User: The target is bacterial large ribosomal subunit protein uL18.

Target sequence: MSRIKGTVDRPRMSVHRSNRQLYVQIIDDYSGKVITGASTLSEEMKKIDASTPQERARELGKLIASKASERKITKVAFDRKKFKYHGNLKALAEGAREGGLEF

Starting nanobody, numbered sequentially along its chain: QVQLVESGGGSVQAGGSLRLSCAASGSRSIIVMMGWFRQAPGKEREGVAALRTGSGETYYANSVKGRFTVSLDNAKNTVYLQMNSLKPEDTALYYCAAATRLRGDWDELSQYDYWGQGTQVTVSA

Folding the sequences together gives this model.
């Protein structure tokens, strides 16, 4: 299986998109444990003033980067699965990098 | 809107120390960088120090390296500037700044979206 996998040094940042929401998790593939996660429905996102879906995705990216930093994670392997890298997914990635994640 | 409130300015003799604080409140967008700038009379505003809020990476102007330290208390959304070994050349109005996106270098004015009112630091010989 040739899907993107994280390592001990670079856990996997996995993104899932539903019709209305974005979900992101940071996963330790060795243990199978979700280290942290966030979504556009997260409580922290309720106070964010984002007028477009791309702005919301960017803020979600910043949020997951902040959560990763709390766990001393700065490097991830970005797993966009089969979703195209544009629009909201691109905005999420840009936000995560602005928040300090490397990938 | 983000409100930035600086404090800790004042007068001190050369060789002394001051600690500036900047509390950020009211943010409806995640802040990714905070910085300190200063402006002396007749001079352009210049970058002093900055910190990436996520990674904790810090940046300093060459003129203050080894003497000034920028730090962040995430729980209080407060950035600090510890200024040691102060020189008369450090006399200036000091500004706190915050960015919600990364646009350029840490010491560019256009990098920052929000600015405080400034706090005066005066260093006498």
């Amino acid at each position: 299986m040739s899907r993107i996998k994280g390592t001990v040094d670079r856990p996997r940042m996995s993104v899932h998109r539903s019709n209305r929401q974005l979900y992101v998790q940071i996963i330790d593939d060795y243990s199978g444990k979700v280290i942290t996660g966030a979504s556009t429905l997260s409580e922290e996102m309720k106070k964010i003033d984002a007028s477009t879906p791309q702005e919301r995705a960017r803020e979600l990216g910043k949020l997951i980067a902040s959560k990763a930093s709390e766990r001393k994670i700065t490097k991830v392997a970005f797993d966009r699965k089969k979703f195209k890298y544009h629009g909201n997914l691109k905005a999420l990635a840009e936000g995560a990098r602005e928040g300090g994640l490397e990938f | 809107q983000v409100q930035l409130v600086e404090s800790g300015g004042g007068s001190v003799q050369a060789g002394g120390s001051l600690r500036l604080s900047c509390a950020a409140s009211g943010s409806r967008s995640i802040i990714v960088m905070m910085g300190w700038f200063r402006q002396a009379p007749g001079k352009e505003r210049e970058g002093v120090a900055a910190l990436r809020t996520g990674s904790g990476e810090t940046y300093y102007a060459n003129s203050v390296k080894g003497r000034f330290t920028v730090s962040l208390d995430n729980a209080k959304n407060t950035v600090y500037l510890q200024m040691n070994s102060l020189k008369p050349e450090d006399t200036a109005l000091y500004y706190c700044a915050a960015a919600t996106r990364l646009r350029g270098d840490w010491d560019e004015l256009s990098q920052y979206d929000y600015w405080g009112q400034g706090t005066q630091v005066t260093v006498s010989a």

Model: Every structure and binding outcome here is predicted from a modeled interface, not measured.

User: What does S29I+R101H+L102Y+R103Y do to the nanobody?

Model: At the start, S29 hydrogen-bonds to target E59 and K62. R101 forms a salt bridge with target E98 but lies against the like-charged target R58. L102 touches target E98, and R103 has no steady partner. Predicted binding is greatly reduced. The mutant has no reliable pose, so contacts cannot explain the loss.

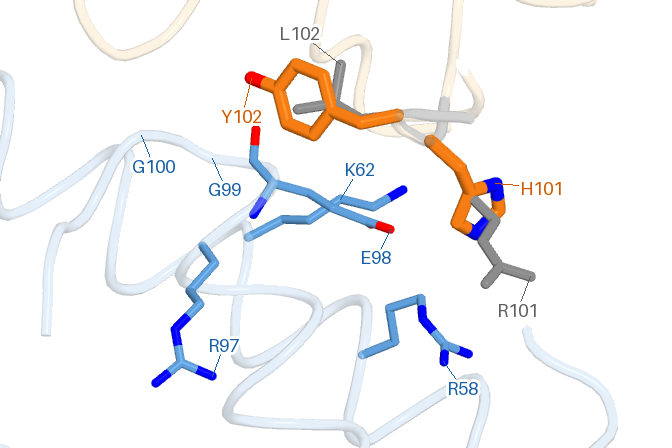
L102Y and R101H on the earlier pose near target R58 and E98, with old side chains gray, new ones orange and target residues blue. Each close-up shows one of several predicted models, with close polar atoms joined by dashes; the text goes by what most predictions agree on, which may be fewer bonds.

User: What about R28H+R52S+G54P+L102N?

Model: The backbones of R28 and G54 bond to target D49 and S69, respectively. R52 bonds to the target backbone at R97 and E98, and L102 touches target E98. This set is predicted to be very harmful. No dependable pose emerges to single out a cause, and the start remains the running best.

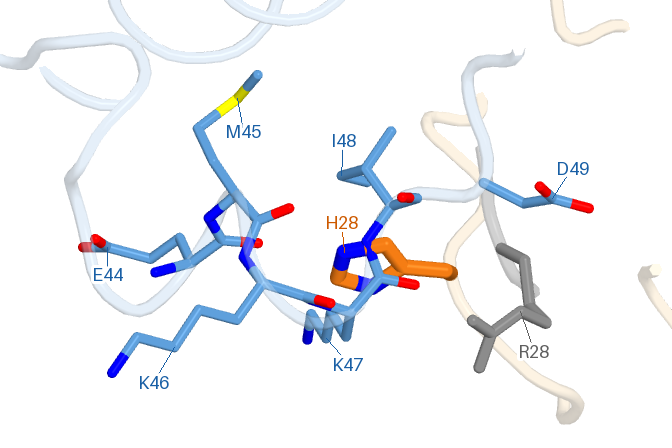
R28H on the earlier pose, beside target K47, I48 and D49.

User: And S27R+S29V+R101H?

Model: S27 has no steady contact, S29 bonds to target E59 and K62, and R101 meets target E98 and R58. Predicted binding is improved, making this the running best. R27 forms a salt bridge with target E55 and bonds to the backbone of target D49. V29 rests against target E59, and H101 hydrogen-bonds to target E98. R28 gains a bond to the target backbone at K47, while R52 loses its bonds to target R97 and E98. Adding positive charge near target acids and removing it near target R58 may both help, though neither change is isolated.

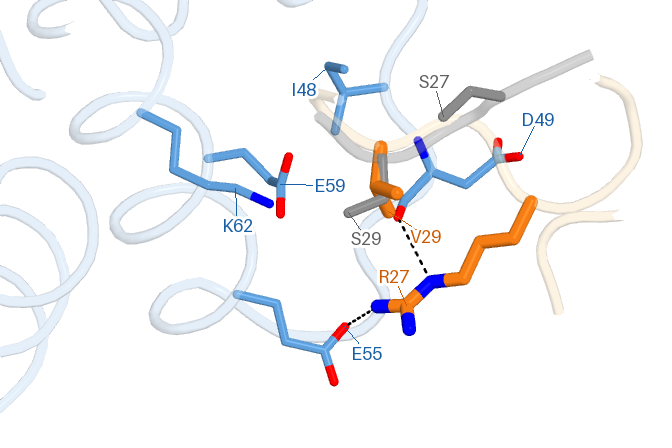
S29V and S27R near target D49, E55 and E59.

User: From there, how does R28Y+G54N+L102V fare?

Model: R28 holds target K47 and D49, with a salt bridge to the latter. G54 grazes target S66, S69 and E70, while L102 shares a backbone bond with target E98 and touches target G99. By the model, the mutant is far less likely to bind. It cannot be placed reliably, though losing the R28 salt bridge is one plausible cost.

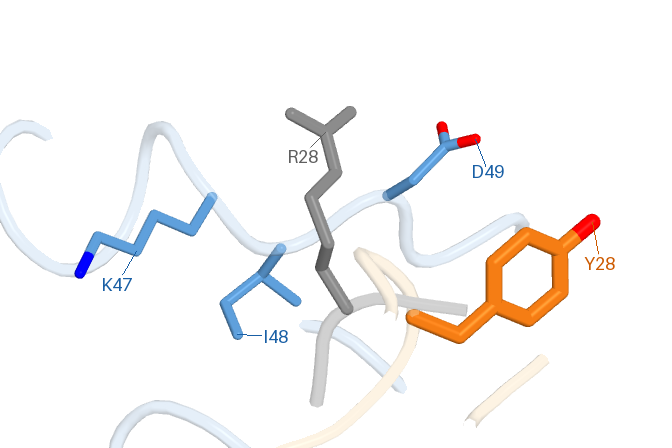
R28Y beside target K47, I48 and D49.

User: What does L102Y do alone?

Model: L102, in CDR3, lies against target G99 and bonds backbone to backbone with target E98. The mutation is predicted to be harmless, with no clear gain, and is not kept. Y102 retains the bond and leans on target G100. A main-chain bond probably tolerates this side-chain swap.

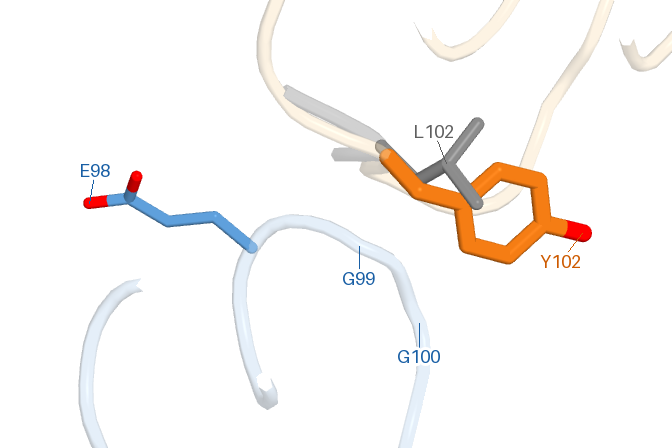
L102Y beside target E98, G99 and G100.

User: How about R52E+G54D+L102F?

Model: R52 bonds to the backbone of target G99, G54 skims the target helix around E70, and L102 meets target E98 and G99. Predicted binding is sharply reduced, and no trustworthy pose results. The new acids in CDR2 may be unwelcome near backbone carbonyls and target E70.

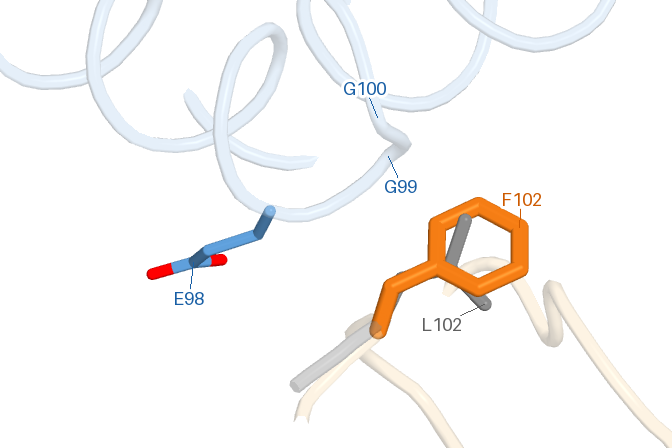
L102F on the earlier pose, near target E98, G99 and G100.

User: What happens with R52L+S55P+T100L+H101Y?

Model: R52, S55 and H101 hydrogen-bond to target G99, S69 and E98, respectively, and T100 brushes target K62. The combination is predicted to be very harmful. The nanobody adopts a different pose, with P55 against target G37, Y101 against target H16, and L52 and L100 just reaching target S39 and Y23. Losing several polar contacts together may undermine the original site.

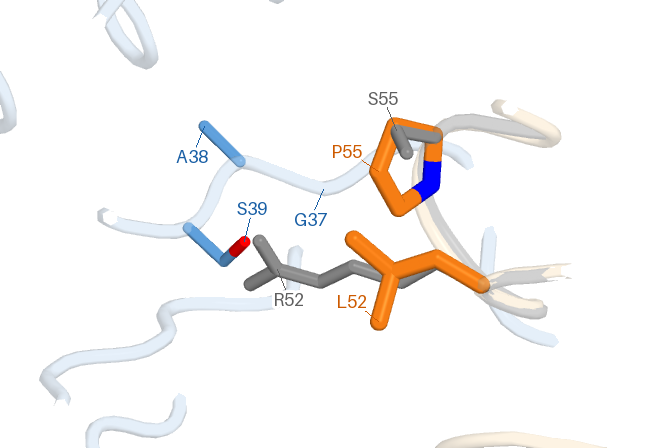
S55P and R52L near target G37, A38 and S39, with the old binder laid onto the new pose.

User: And I30T?

Model: I30, in CDR1, nestles against target I48, E59 and K62, and its backbone bonds to the latter two. Predicted binding is greatly reduced. T30 adds a hydrogen bond to target E59 but loses packing against target I48 and E59. The pose shifts, and R27 loses its salt bridge. The extra bond apparently cannot replace a well-fitted nonpolar side chain.

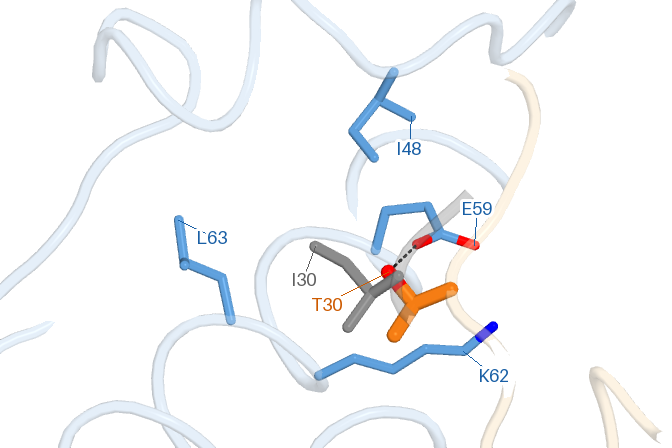
I30T among target I48, E59, K62 and L63.

User: What about I30L?

Model: The starting point is again I30 against target I48, E59 and K62. This mutant is less likely to bind, by the model. L30 keeps the backbone bonds but trades packing against target E59 for target L63. Leucine is similarly large and nonpolar, so shape seems to matter too.

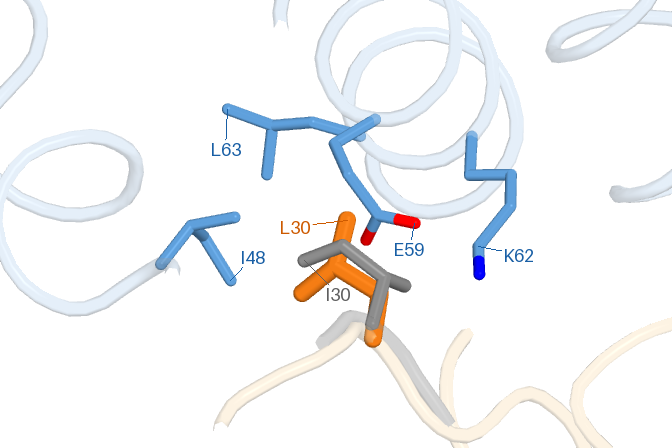
I30L among target I48, E59, K62 and L63.

User: How does V32L+L102Y+D105K+W106F compare?

Model: V32 only grazes target K62 and G99, L102 meets target E98 and G99, and D105 and W106 have no steady contacts. The set is predicted to be helpful and becomes the running best. L32 now presses against target K62 and G99, and Y102 covers target G99 and G100, although I30 loses its backbone bond to target K62. K105 and F106 still lack steady partners. Fuller packing may explain the gain, but L102Y alone is neutral, so it seems to take at least one of the other mutations.

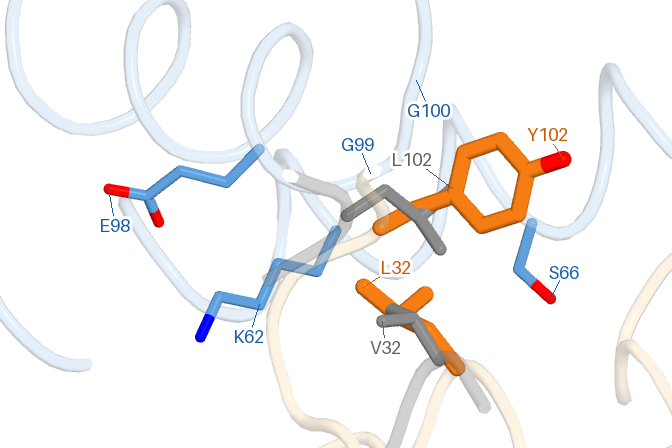
L102Y and V32L near target K62, G99 and G100.

User: What does E108D do?

Model: Binder E108 makes no lasting contact with the target. Predicted binding is essentially unchanged, and the running best stays. D108 makes none either, which probably explains why shortening this acid matters little.

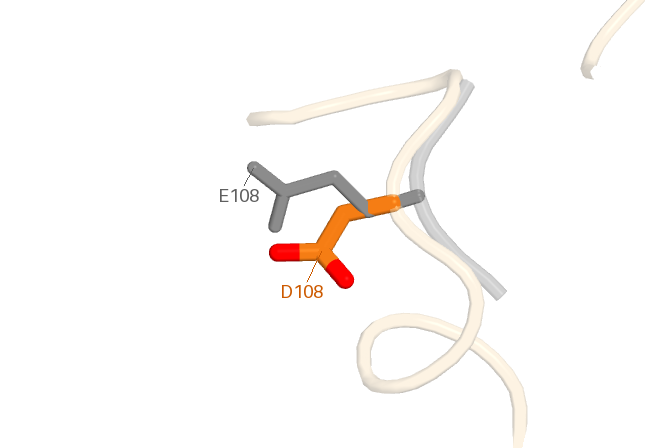
E108D, with no target residue close enough to draw.

User: And I30L in this background?

Model: I30 now touches target I48, E59, K62 and L63. The mutation is predicted to be very harmful. L30 keeps its backbone bond to target E59, but its packing is limited to target K62 and L63. Binder V29, L32 and Y102 also lose contacts, suggesting that isoleucine's branching helps seat the wider interface.

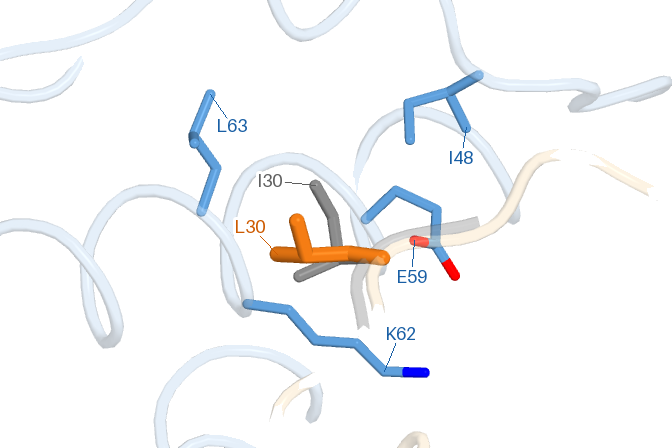
I30L beside target I48, E59, K62 and L63.

User: What about R28Q+I30Y+T53Y+H101N?

Model: R28 grips target K47 and D49, and I30 sits between target I48 and the helix carrying K62. T53 brushes target S66, and H101 touches target E98. By the model, binding is far less likely. Y30, Y53 and G54 gain bonds to target S66, and N101 still touches target E98. However, Q28 hardly reaches the target loop, and R27 loses its links to target D49 and E55. The new bonds probably cannot offset the loosened CDR1.

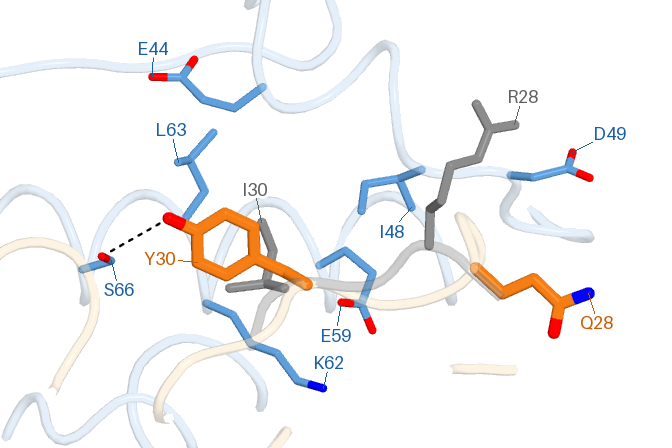
I30Y and R28Q near target I48, D49, K62 and S66.

User: How does Y102E fare?

Model: Y102 lies across target G99 and G100, with a backbone bond to target E98. Predicted binding is greatly reduced. E102 keeps those contacts, but R52 loses its bond to target G99. The contacts hardly explain so large a drop, though placing an acid near target E98 may contribute.

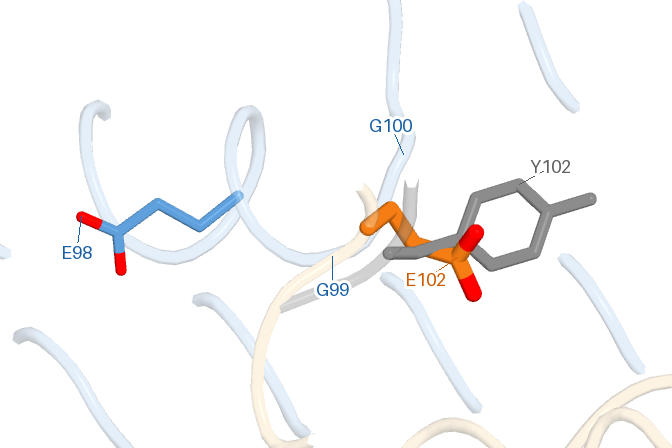
Y102E beside target E98, G99 and G100.

User: And V29Y+T53L+G54N+H101Y?

Model: V29 touches target E59, T53 and G54 skim the target helix around S66, and H101 touches target E98. Together the mutations are predicted to be very harmful. The larger side chains might crowd the interface, but there is no credible pose to confirm that.

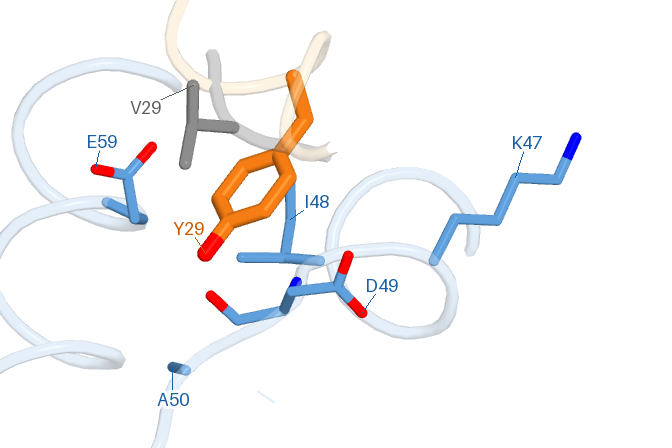
V29Y on the earlier pose, near target I48, D49 and E59.

User: What happens with M33I?

Model: M33, in CDR1, has no steady target contact. Predicted binding is improved, and the mutation joins the running best. I33 has no steady contact either, so contacts do not explain the gain. It may support the loop's shape from within the nanobody.

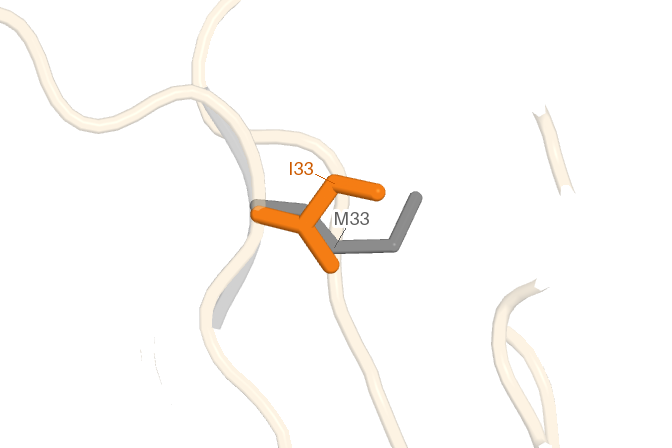
M33I, with no target residue close enough to draw.

User: What about V29S+H101R+Y102L?

Model: These restore starting residues where V29 touches target E59, H101 touches target E98, and Y102 covers target G99 and G100. The mutant is much less likely to bind, by the model. S29 only grazes target I48 and E59, R101 touches target E98 without a salt bridge, and L102 misses target G100. R27 loses its salt bridge, and R28 loses bonds to the target backbone. The arginines' grip therefore seems to depend on the residues around the interface.

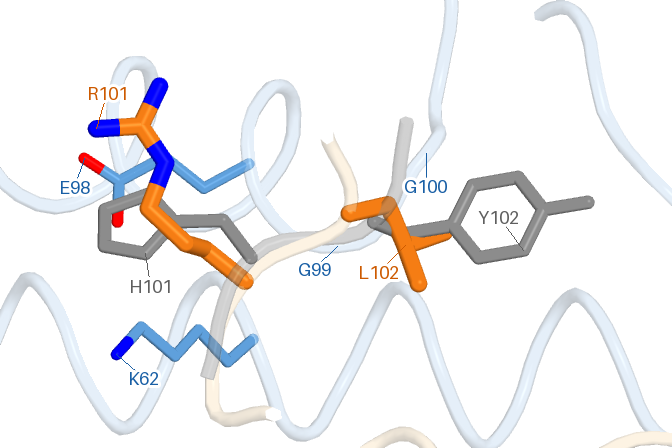
Y102L and H101R near target E98, G99 and G100.

User: And I30V+G54F+S55T+T100D?

Model: I30 contacts target I48, E59, K62 and L63, and G54 skims the target helix around S66. The backbones of S55 and T100 bond to target S69 and K62, respectively. Predicted binding is sharply reduced. F54 meets target S66 and G99, but V30 packs only against target K62, T55 loses the bond to target S69, and D100 sits near the like-charged target E59. R52 and Y102 also lose contacts with target G99. Lost packing and charge repulsion may both contribute.

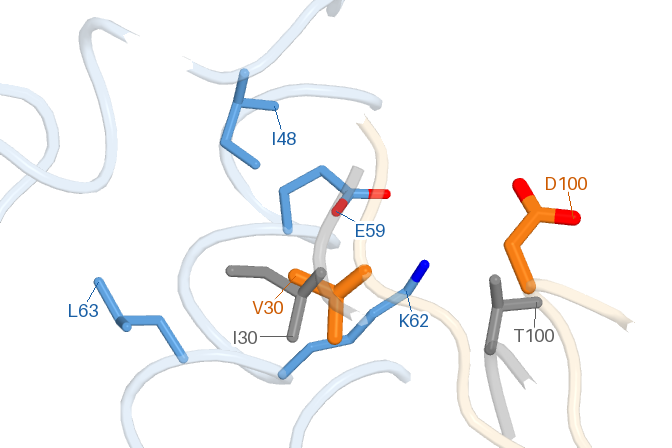
I30V and T100D near target I48, E59, K62 and L63.

User: Which design is best overall?

Model: It carries S27R+S29V+V32L+M33I+R101H+L102Y+D105K+W106F. Its predicted binding is greatly improved over the start, and its interface is modeled with confidence.

Final sequence: QVQLVESGGGSVQAGGSLRLSCAASGRRVIILIMGWFRQAPGKEREGVAALRTGSGETYYANSVKGRFTVSLDNAKNTVYLQMNSLKPEDTALYYCAAATHYRGKFDELSQYDYWGQGTQVTVSA

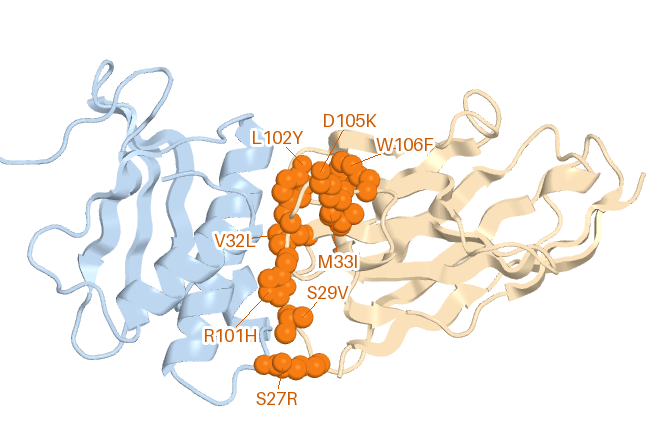
The final complex, with the target pale blue, the binder pale orange and side chains that differ from the start as orange spheres.

User: What does this target want from a binder?

Model: The predictions favor a CDR1 that combines positive charge with close nonpolar packing. R27 and R28 pair with target E55 and D49 and bond to the target's loop backbone. V29 rests on target E59, L32 reaches target G99, and I33 helps without a steady contact. The clearest preference is for I30 among target I48, E59, K62 and L63, where both threonine and leucine reduce predicted binding.

In CDR2, the favored design has R52 bonding to the backbone of target G99 and S55 holding target S69. In CDR3, the T100 backbone bonds to target K62, H101 rests on target E98, and a large uncharged side chain at 102 lies over target G99 and G100.

The predictions argue against an acid at binder position 102. They also disfavor acids at 52, 54 and 100, and replacing R28, R52 or G54, although that evidence comes only from combined mutations. Extra hydrogen bonds appear to be a poor trade when they cost CDR1 its fit.